Biochemist: The target is a TfoX N-terminal domain-containing protein from Rhodobacterales.

Target sequence: MAVDPDFLDHVLDLFSGLGALRTGRMFSGVGIYAEEGAMFAMISGSGAVLMKSDDSTEAAYVAAGSTPFSYERKTGTREVRSLMSLPESALDDPEEAMAWARISLAPARVAAAEKRQAKARAKARTSKATTDAPPPKARRKAPAKASRKPPG

Starting minibinder: PRRRPSTPRARRRLRRRLRRLFKRLLRYAKRKGDEIAFFLAFIVFNLIEENPEEALEILEDYLDD

Predicted complex (target, then binder):
Amino acid sequence: MAVDPDFLDHVLDLFSGLGALRTGRMFSGVGIYAEEGAMFAMISGSGAVLMKSDDSTEAAYVAAGSTPFSYERKTGTREVRSLMSLPESALDDPEEAMAWARISLAPARVAAAEKRQAKARAKARTSKATTDAPPPKARRKAPAKASRKPPG
Amino acid sequence: PRRRPSTPRARRRLRRRLRRLFKRLLRYAKRKGDEIAFFLAFIVFNLIEENPEEALEILEDYLDD
Repeated sequence: MAVDPDFLDHVLDLFSGLGALRTGRMFSGVGIYAEEGAMFAMISGSGAVLMKSDDSTEAAYVAAGSTPFSYERKTGTREVRSLMSLPESALDDPEEAMAWARISLAPARVAAAEKRQAKARAKARTSKATTDAPPPKARRKAPAKASRKPPG
Repeated sequence: PRRRPSTPRARRRLRRRLRRLFKRLLRYAKRKGDEIAFFLAFIVFNLIEENPEEALEILEDYLDD
């Protein structure tokens, strides 16, 4: 199933007070990004709106009746606690939805900053390893040999 | 609690394993038309850099009983 585009538009409207939002479709879901690549929410193909969470935000979501994303296995129900359902009351209350989005922005921004730092460290290592190479020849063909220098 | 490999080499090994399992999950999802597997792939794709241990747990749990 794909996310219903009318529902996606509705959810984006709920969060529009955050400013510019971006969406990313992947597989059957949609990610919702604030500035700096901070993905604070996802929508599943079945229409569940899932808010990014961590240890600092989980209790607030649980108190509001939210549950983690879960799926069934032979050995029981599994949970993804980093994704908590948006409380149903927020789905038609933009002020409440905005309050939850602001809560989820904190872990989303931390994650986005870590990804940005990791990419910058990797780029700095590659750049340092090839710093003697002039940047104007951007069409150099053997960066694969230089790329072996970022060992991880 | 979040898990973080302590060394760059351990992080590289974990990421290679995650990529292999991720591709298996996608093949499974496509073959079966499994919507849960597709959404789990989306979740894992977003977790790989920030919480690779959680991503691995999801992948191993869903692909191996």

Every structure and outcome we discuss is a computed prediction, not a measurement.

The first design changes the binder's L to F at position 47 and D to E at position 61. L47 grazes target S82, while D61 has a salt bridge to target R78 and a backbone hydrogen bond to R73. If I drop this pair, do I miss a better binder?

Structural biologist: No, drop it; predicted binding declines. F47 rests against target S82 and L83, but E61 only brushes Y71, R73 and R78. The longer acid may be poorly placed, though either edit could be responsible.

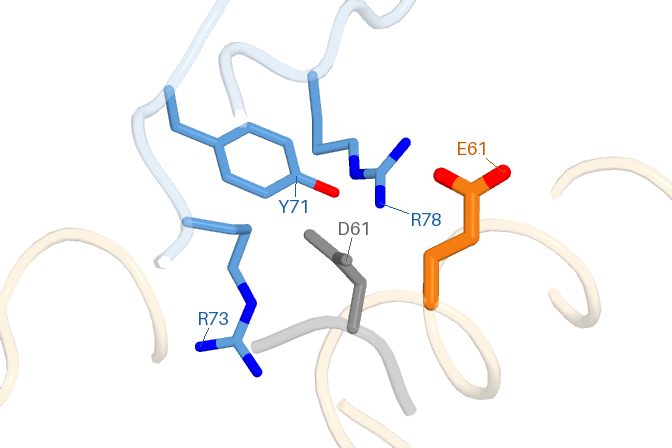
D to E at position 61 near target Y71, R73 and R78, with the old side chain gray, the new one orange and target residues blue. Here and below, any dashes link polar atoms that lie close in one sampled model; the discussion ignores those that don't recur across predictions.

Biochemist: Next come F to S at position 38 and Y to F at position 62. F38 touches target F27, and Y62 lies against target Y71 and R73. Should I expect enhanced or reduced affinity?

Structural biologist: Expect it to be enhanced, so both edits enter the parent sequence. S38 hydrogen-bonds to the side chain and backbone of target S28, which plausibly suits a small polar partner. F62 keeps the tyrosine's contacts without needing a hydroxyl.

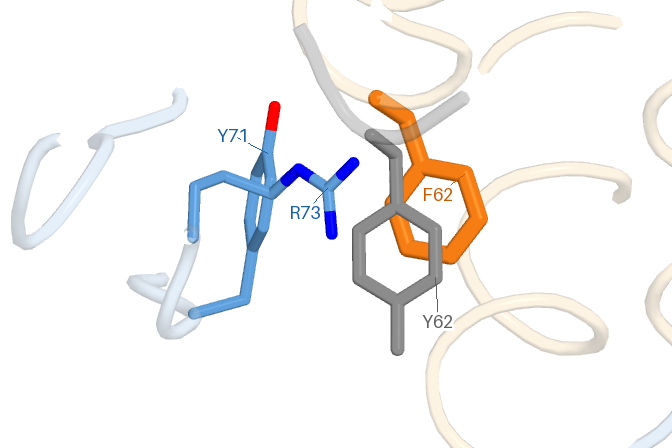
Y to F at position 62, with target Y71 and R73.

Biochemist: Should S to T at position 38 with F to L at position 62 be avoided? The old residues meet target S28, Y71 and R73.

Structural biologist: Yes, predicted binding drops sharply. T38 touches target F27 but loses the S28 hydrogen bonds, while L62 keeps the same partners. Threonine's methyl may misalign its hydroxyl, and leucine may be a poor substitute for a ring.

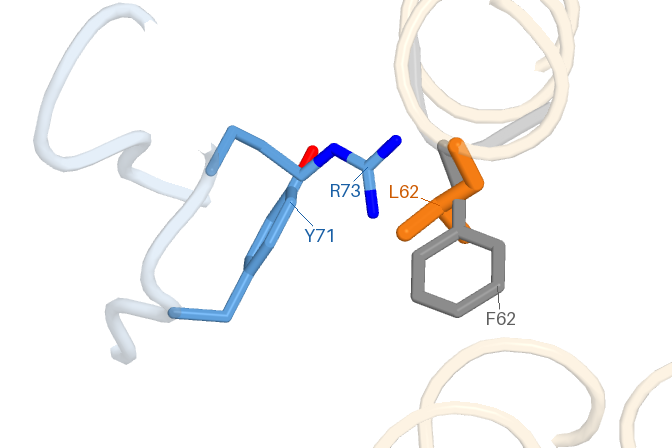
F to L at position 62, with target Y71 and R73.

Biochemist: Take E to L at position 49 and D to N at position 64. E49 skims target K115, A118 and K119; D64 forms a salt bridge with target K74. Gain, loss or no change?

Structural biologist: A predicted gain, and both carry forward. L49 settles against those three target residues, probably using the alanine and the lysines' hydrocarbon stems as a nonpolar surface. N64 has no lasting contact, so that salt bridge seems dispensable.

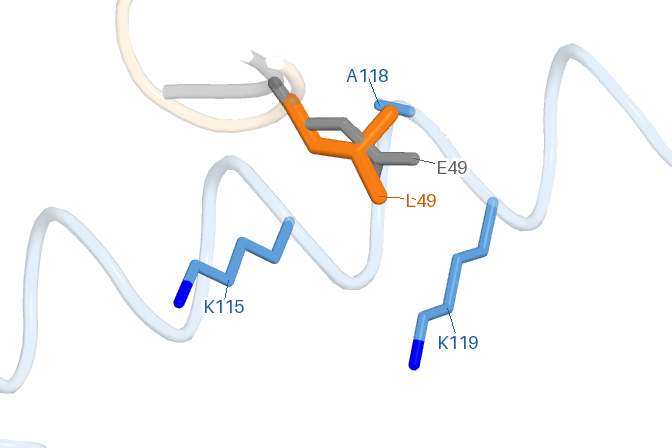
E to L at position 49, with target K115, A118 and K119.

Biochemist: Briefly, what do N to F at position 46 and F to W at position 62 do to binding? N46 touches target M39, and F62 target Y71 and R73.

Structural biologist: They are predicted to impair it. F46 reaches target Y33, M39 and M42, and W62 keeps the same partners. The contacts don't explain the decline.

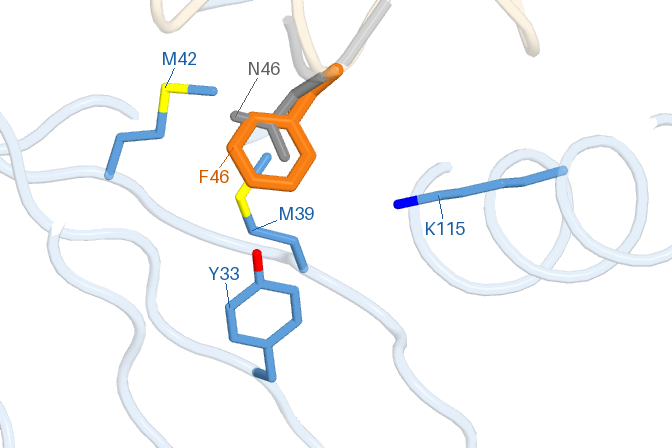
N to F at position 46, with target Y33, M39, M42 and K115.

Biochemist: Now F to W at position 62 comes with F to I at position 45, where the old ring touches target M26. Would skipping this design mean missing a better binder?

Structural biologist: No, it is predicted to bind about the same, and the parent sequence stays. I45 contacts target M26 and F27, and W62 still meets Y71 and R73. Tryptophan appears tolerable, which casts suspicion on F46 in the previous design.

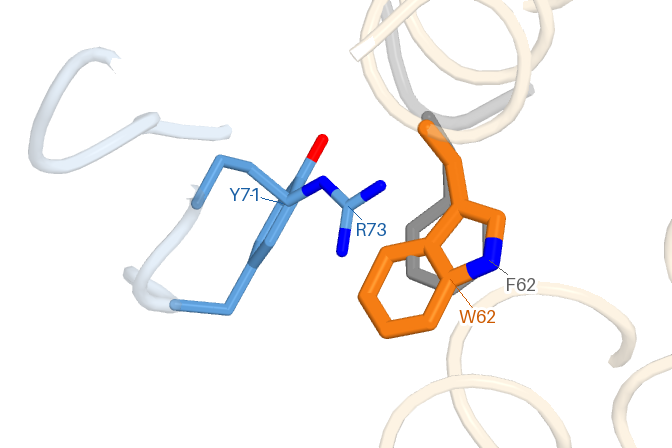
F to W at position 62, with target Y71 and R73.

Biochemist: Are L to I at position 14 and L to F at position 63 expected to enhance or reduce affinity? Neither leucine consistently touches the target.

Structural biologist: They are expected to enhance it, and both join the parent sequence. Neither new residue holds a target contact either. Elsewhere, binder F22 engages target F27, and binder D61 and N64 gain backbone hydrogen bonds to target R78. The effect may be indirect, through how the binder's helices sit together.

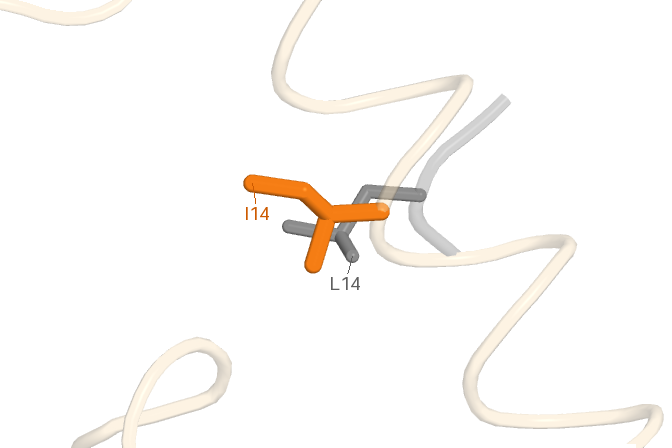
L to I at position 14, with no target residue near enough to draw.

Biochemist: Should I avoid R to A at position 15 with I to Q at position 36? R15 sits near the like charge of target R125, and I36 leans on target Y71.

Structural biologist: Yes, modelled binding falls steeply. A15 makes no regular contact, Q36 still touches target Y71, and both backbone bonds to target R78 vanish. Relieving repulsion should help, so perhaps polar glutamine suits Y71 poorly, but the edits aren't separated.

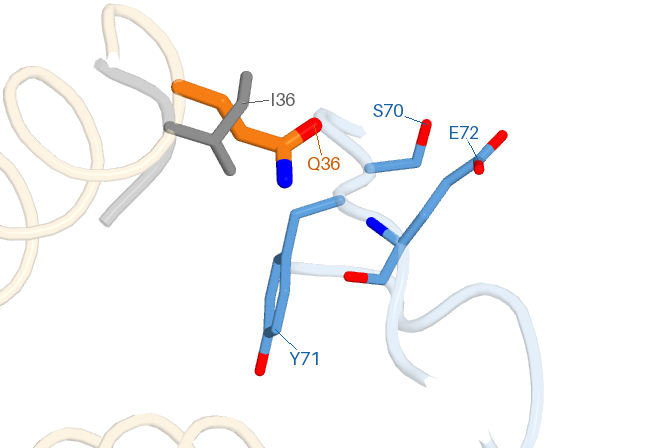
I to Q at position 36, with target S70, Y71 and E72.

Biochemist: Consider F to D at position 22 and F to I at position 45. Both rings contact target F27, and F45 also meets target M26. Gain, loss or no change?

Structural biologist: A large predicted loss. Neither replacement stays in touch with the target. Since I45 is tolerated alongside W62, the likelier cause is aspartate, which puts a charge where a ring covers a hydrophobic patch.

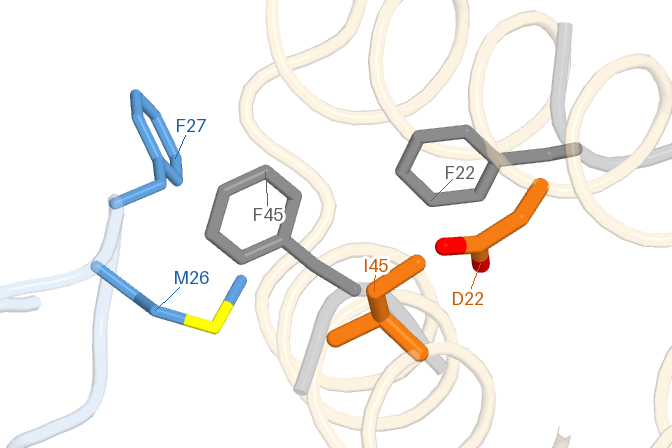
F to D at position 22 and F to I at position 45, with target M26 and F27.

Biochemist: In short, how do F to K at position 22 and D to K at position 61 affect binding? F22 meets target F27, and D61 has a backbone bond to target R78.

Structural biologist: They badly impair it in the prediction. K22 leaves target F27, K61 brings positive charge against R78, and binder S38 loses its bonds to target S28. Lost packing and repulsion probably both contribute.

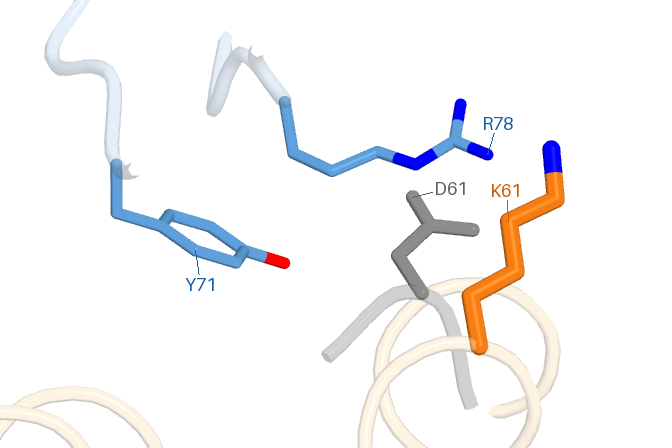
D to K at position 61, with target Y71 and R78.

Biochemist: I'm tempted to drop F to K at position 39 with F to H at position 42. F39 contacts target S28, G29, M42, I43, S44, L50 and F69; F42 covers target M26, F27, G29, V30, G31 and M42. Would I miss a better binder?

Structural biologist: No, drop it; predicted binding is far weaker. The binder can't be placed reliably, so its new contacts are unknown. Charged or polar side chains presumably suit this largely nonpolar surface poorly.

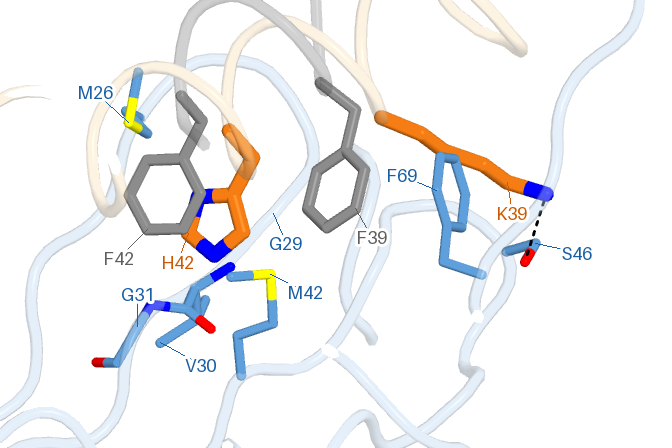
F to K at position 39 and F to H at position 42, with target residues including M26, G29, M42 and F69.

Biochemist: What about F to D at position 62 and N to E at position 64? F62 lies against target Y71 and R73, and N64 has a backbone bond to target R78. Enhancing or reducing?

Structural biologist: Expected to be strongly reducing. D62 keeps a backbone bond to target R73 but loses the packing, and E64 has no stable partner. Even beside basic residues, added negative charge apparently can't replace the ring.

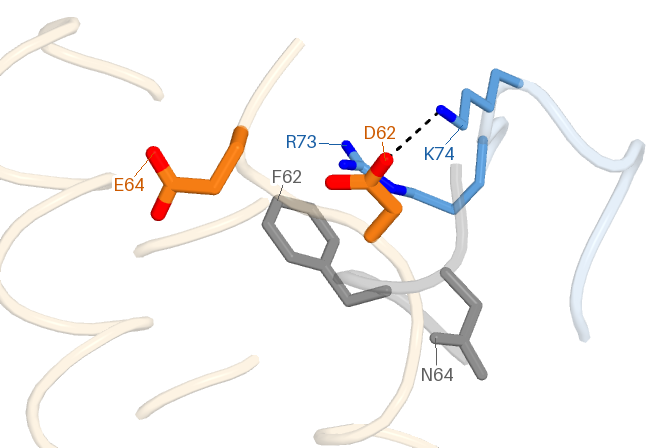
F to D at position 62 and N to E at position 64, with target R73 and K74 and the old binder overlaid on the new pose.

Biochemist: Should L to V at position 40 with E to F at position 50 be avoided? L40 touches target Y71; E50 forms a salt bridge with target K52 and contacts A111 and K115.

Structural biologist: Yes, computed binding drops a long way. V40 still reaches target Y71, but F50 only grazes A111. Losing the salt bridge with little packing in return is a likely cause, though valine may contribute.

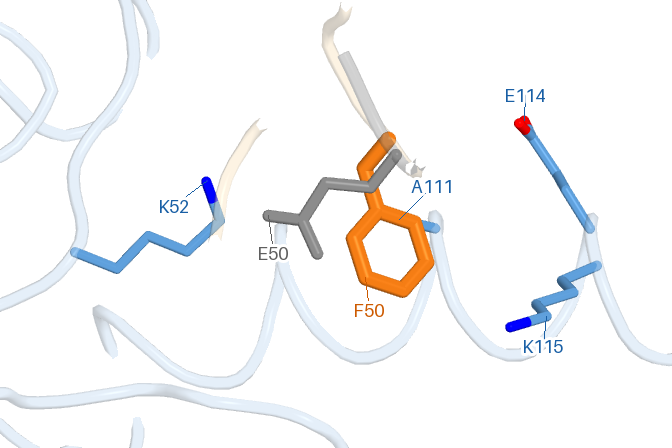
E to F at position 50, with target K52, A111, E114 and K115.

Biochemist: Gain, loss or no change from F to L at position 42 and L to V at position 49? F42 spans the target patch around G29 and G31, and L49 meets target K115, A118 and K119.

Structural biologist: A heavy predicted loss. L42 keeps target M26, G29 and M42 but gives up F27, V30 and G31, while V49 touches target E114 and K115. Glycines leave the backbone exposed, which a flat ring probably covers better, and valine may lack the reach needed.

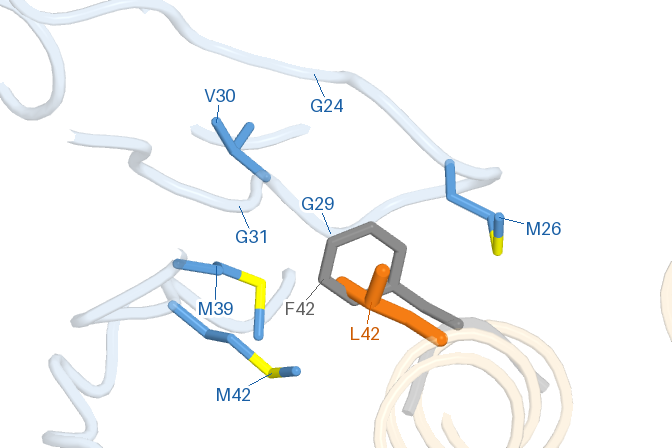
F to L at position 42, with target residues including M26, G29, V30, G31 and M42.

Biochemist: Briefly: F to Y at position 39, F to N at position 62, and binding? F39 nestles among target residues including M42, L50 and F69, and F62 rests on target Y71 and R73.

Structural biologist: The pair is predicted to impair it severely, with no trustworthy arrangement to read contacts from. The added hydroxyl may not fit, or asparagine may be too small and polar to replace the ring.

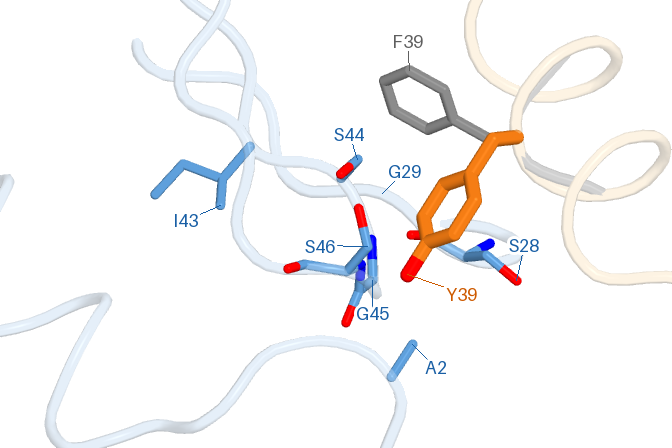
F to Y at position 39, overlaid on the parent's pose, with target residues including S28, G29, I43 and S44.

Biochemist: Suppose I leave out F to L at position 22 with F to Y at position 62. F22 touches target F27, and F62 target Y71 and R73. Do I miss a better binder?

Structural biologist: No, leave it out; modelled binding declines. L22 falls short of target F27, and Y62 keeps R73 but no longer rests on Y71. Tyrosine does reach Y71 in the starting design, so the missing ring at position 22 may matter too.

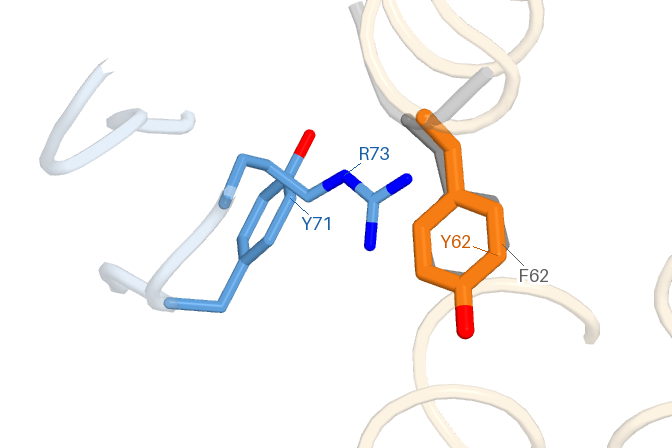
F to Y at position 62, with target Y71 and R73.

Biochemist: Are F to N at position 45 and E to R at position 54 expected to enhance or reduce affinity? F45 covers target M26 and F27, and E54 hydrogen-bonds to target S82.

Structural biologist: They are expected to reduce it greatly. N45 retains only target M26, and R54 bonds to the backbone of target E79 instead. Isoleucine's earlier tolerance suggests position 45 needs a hydrophobic side chain, although the charge reversal could also hurt.

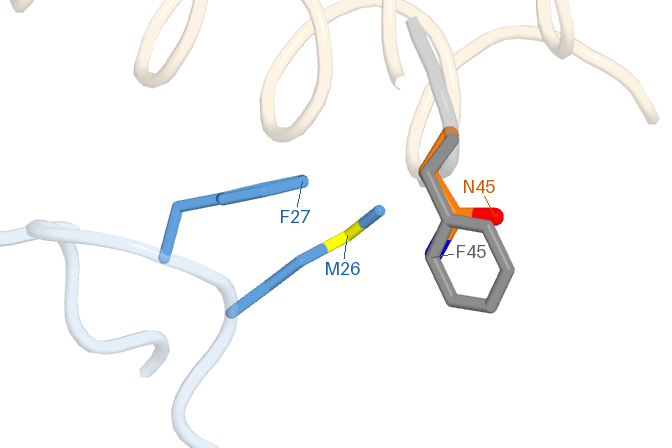
F to N at position 45, with target M26 and F27.

Biochemist: Which design comes out best overall?

Structural biologist: The one carrying I14, S38, L49, F62, F63 and N64. It is predicted to bind far better than the start, with a confidently modelled interface.

Its sequence: PRRRPSTPRARRRIRRRLRRLFKRLLRYAKRKGDEIASFLAFIVFNLILENPEEALEILEDFFND

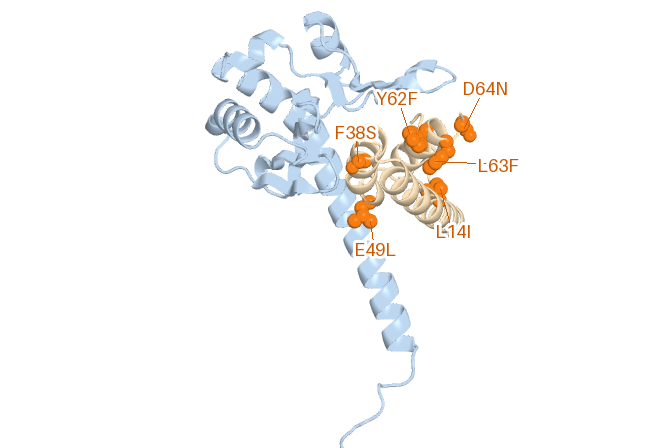
The final complex, with the target pale blue, the binder pale orange and side chains that differ from the start as orange spheres.

Biochemist: So what does this target want from a binder?

Structural biologist: The predictions favor a hydrophobic center on the binder's second helix: F39 against target M42, L50 and F69, and F42 across target G29 to G31. Binder F22 and a hydrophobic residue at position 45 cover target F27. Binder I36, L40 and an aromatic residue at position 62, preferably phenylalanine with tryptophan apparently tolerated, gather around target Y71.

Around that center, they favor binder S38 hydrogen-bonding to target S28, L49 along target K115, A118 and K119, and E50 paired with target K52. The binder's C-terminal end adds backbone bonds to target R73 and R78, and the I14 and F63 pair seems to help indirectly.

They disfavor polar or charged replacements for the interface rings, leucine at positions 22, 42 or 62, phenylalanine at 46 or 50, and lysine facing target R78. Because the edits come in pairs, each single-position preference remains an inference.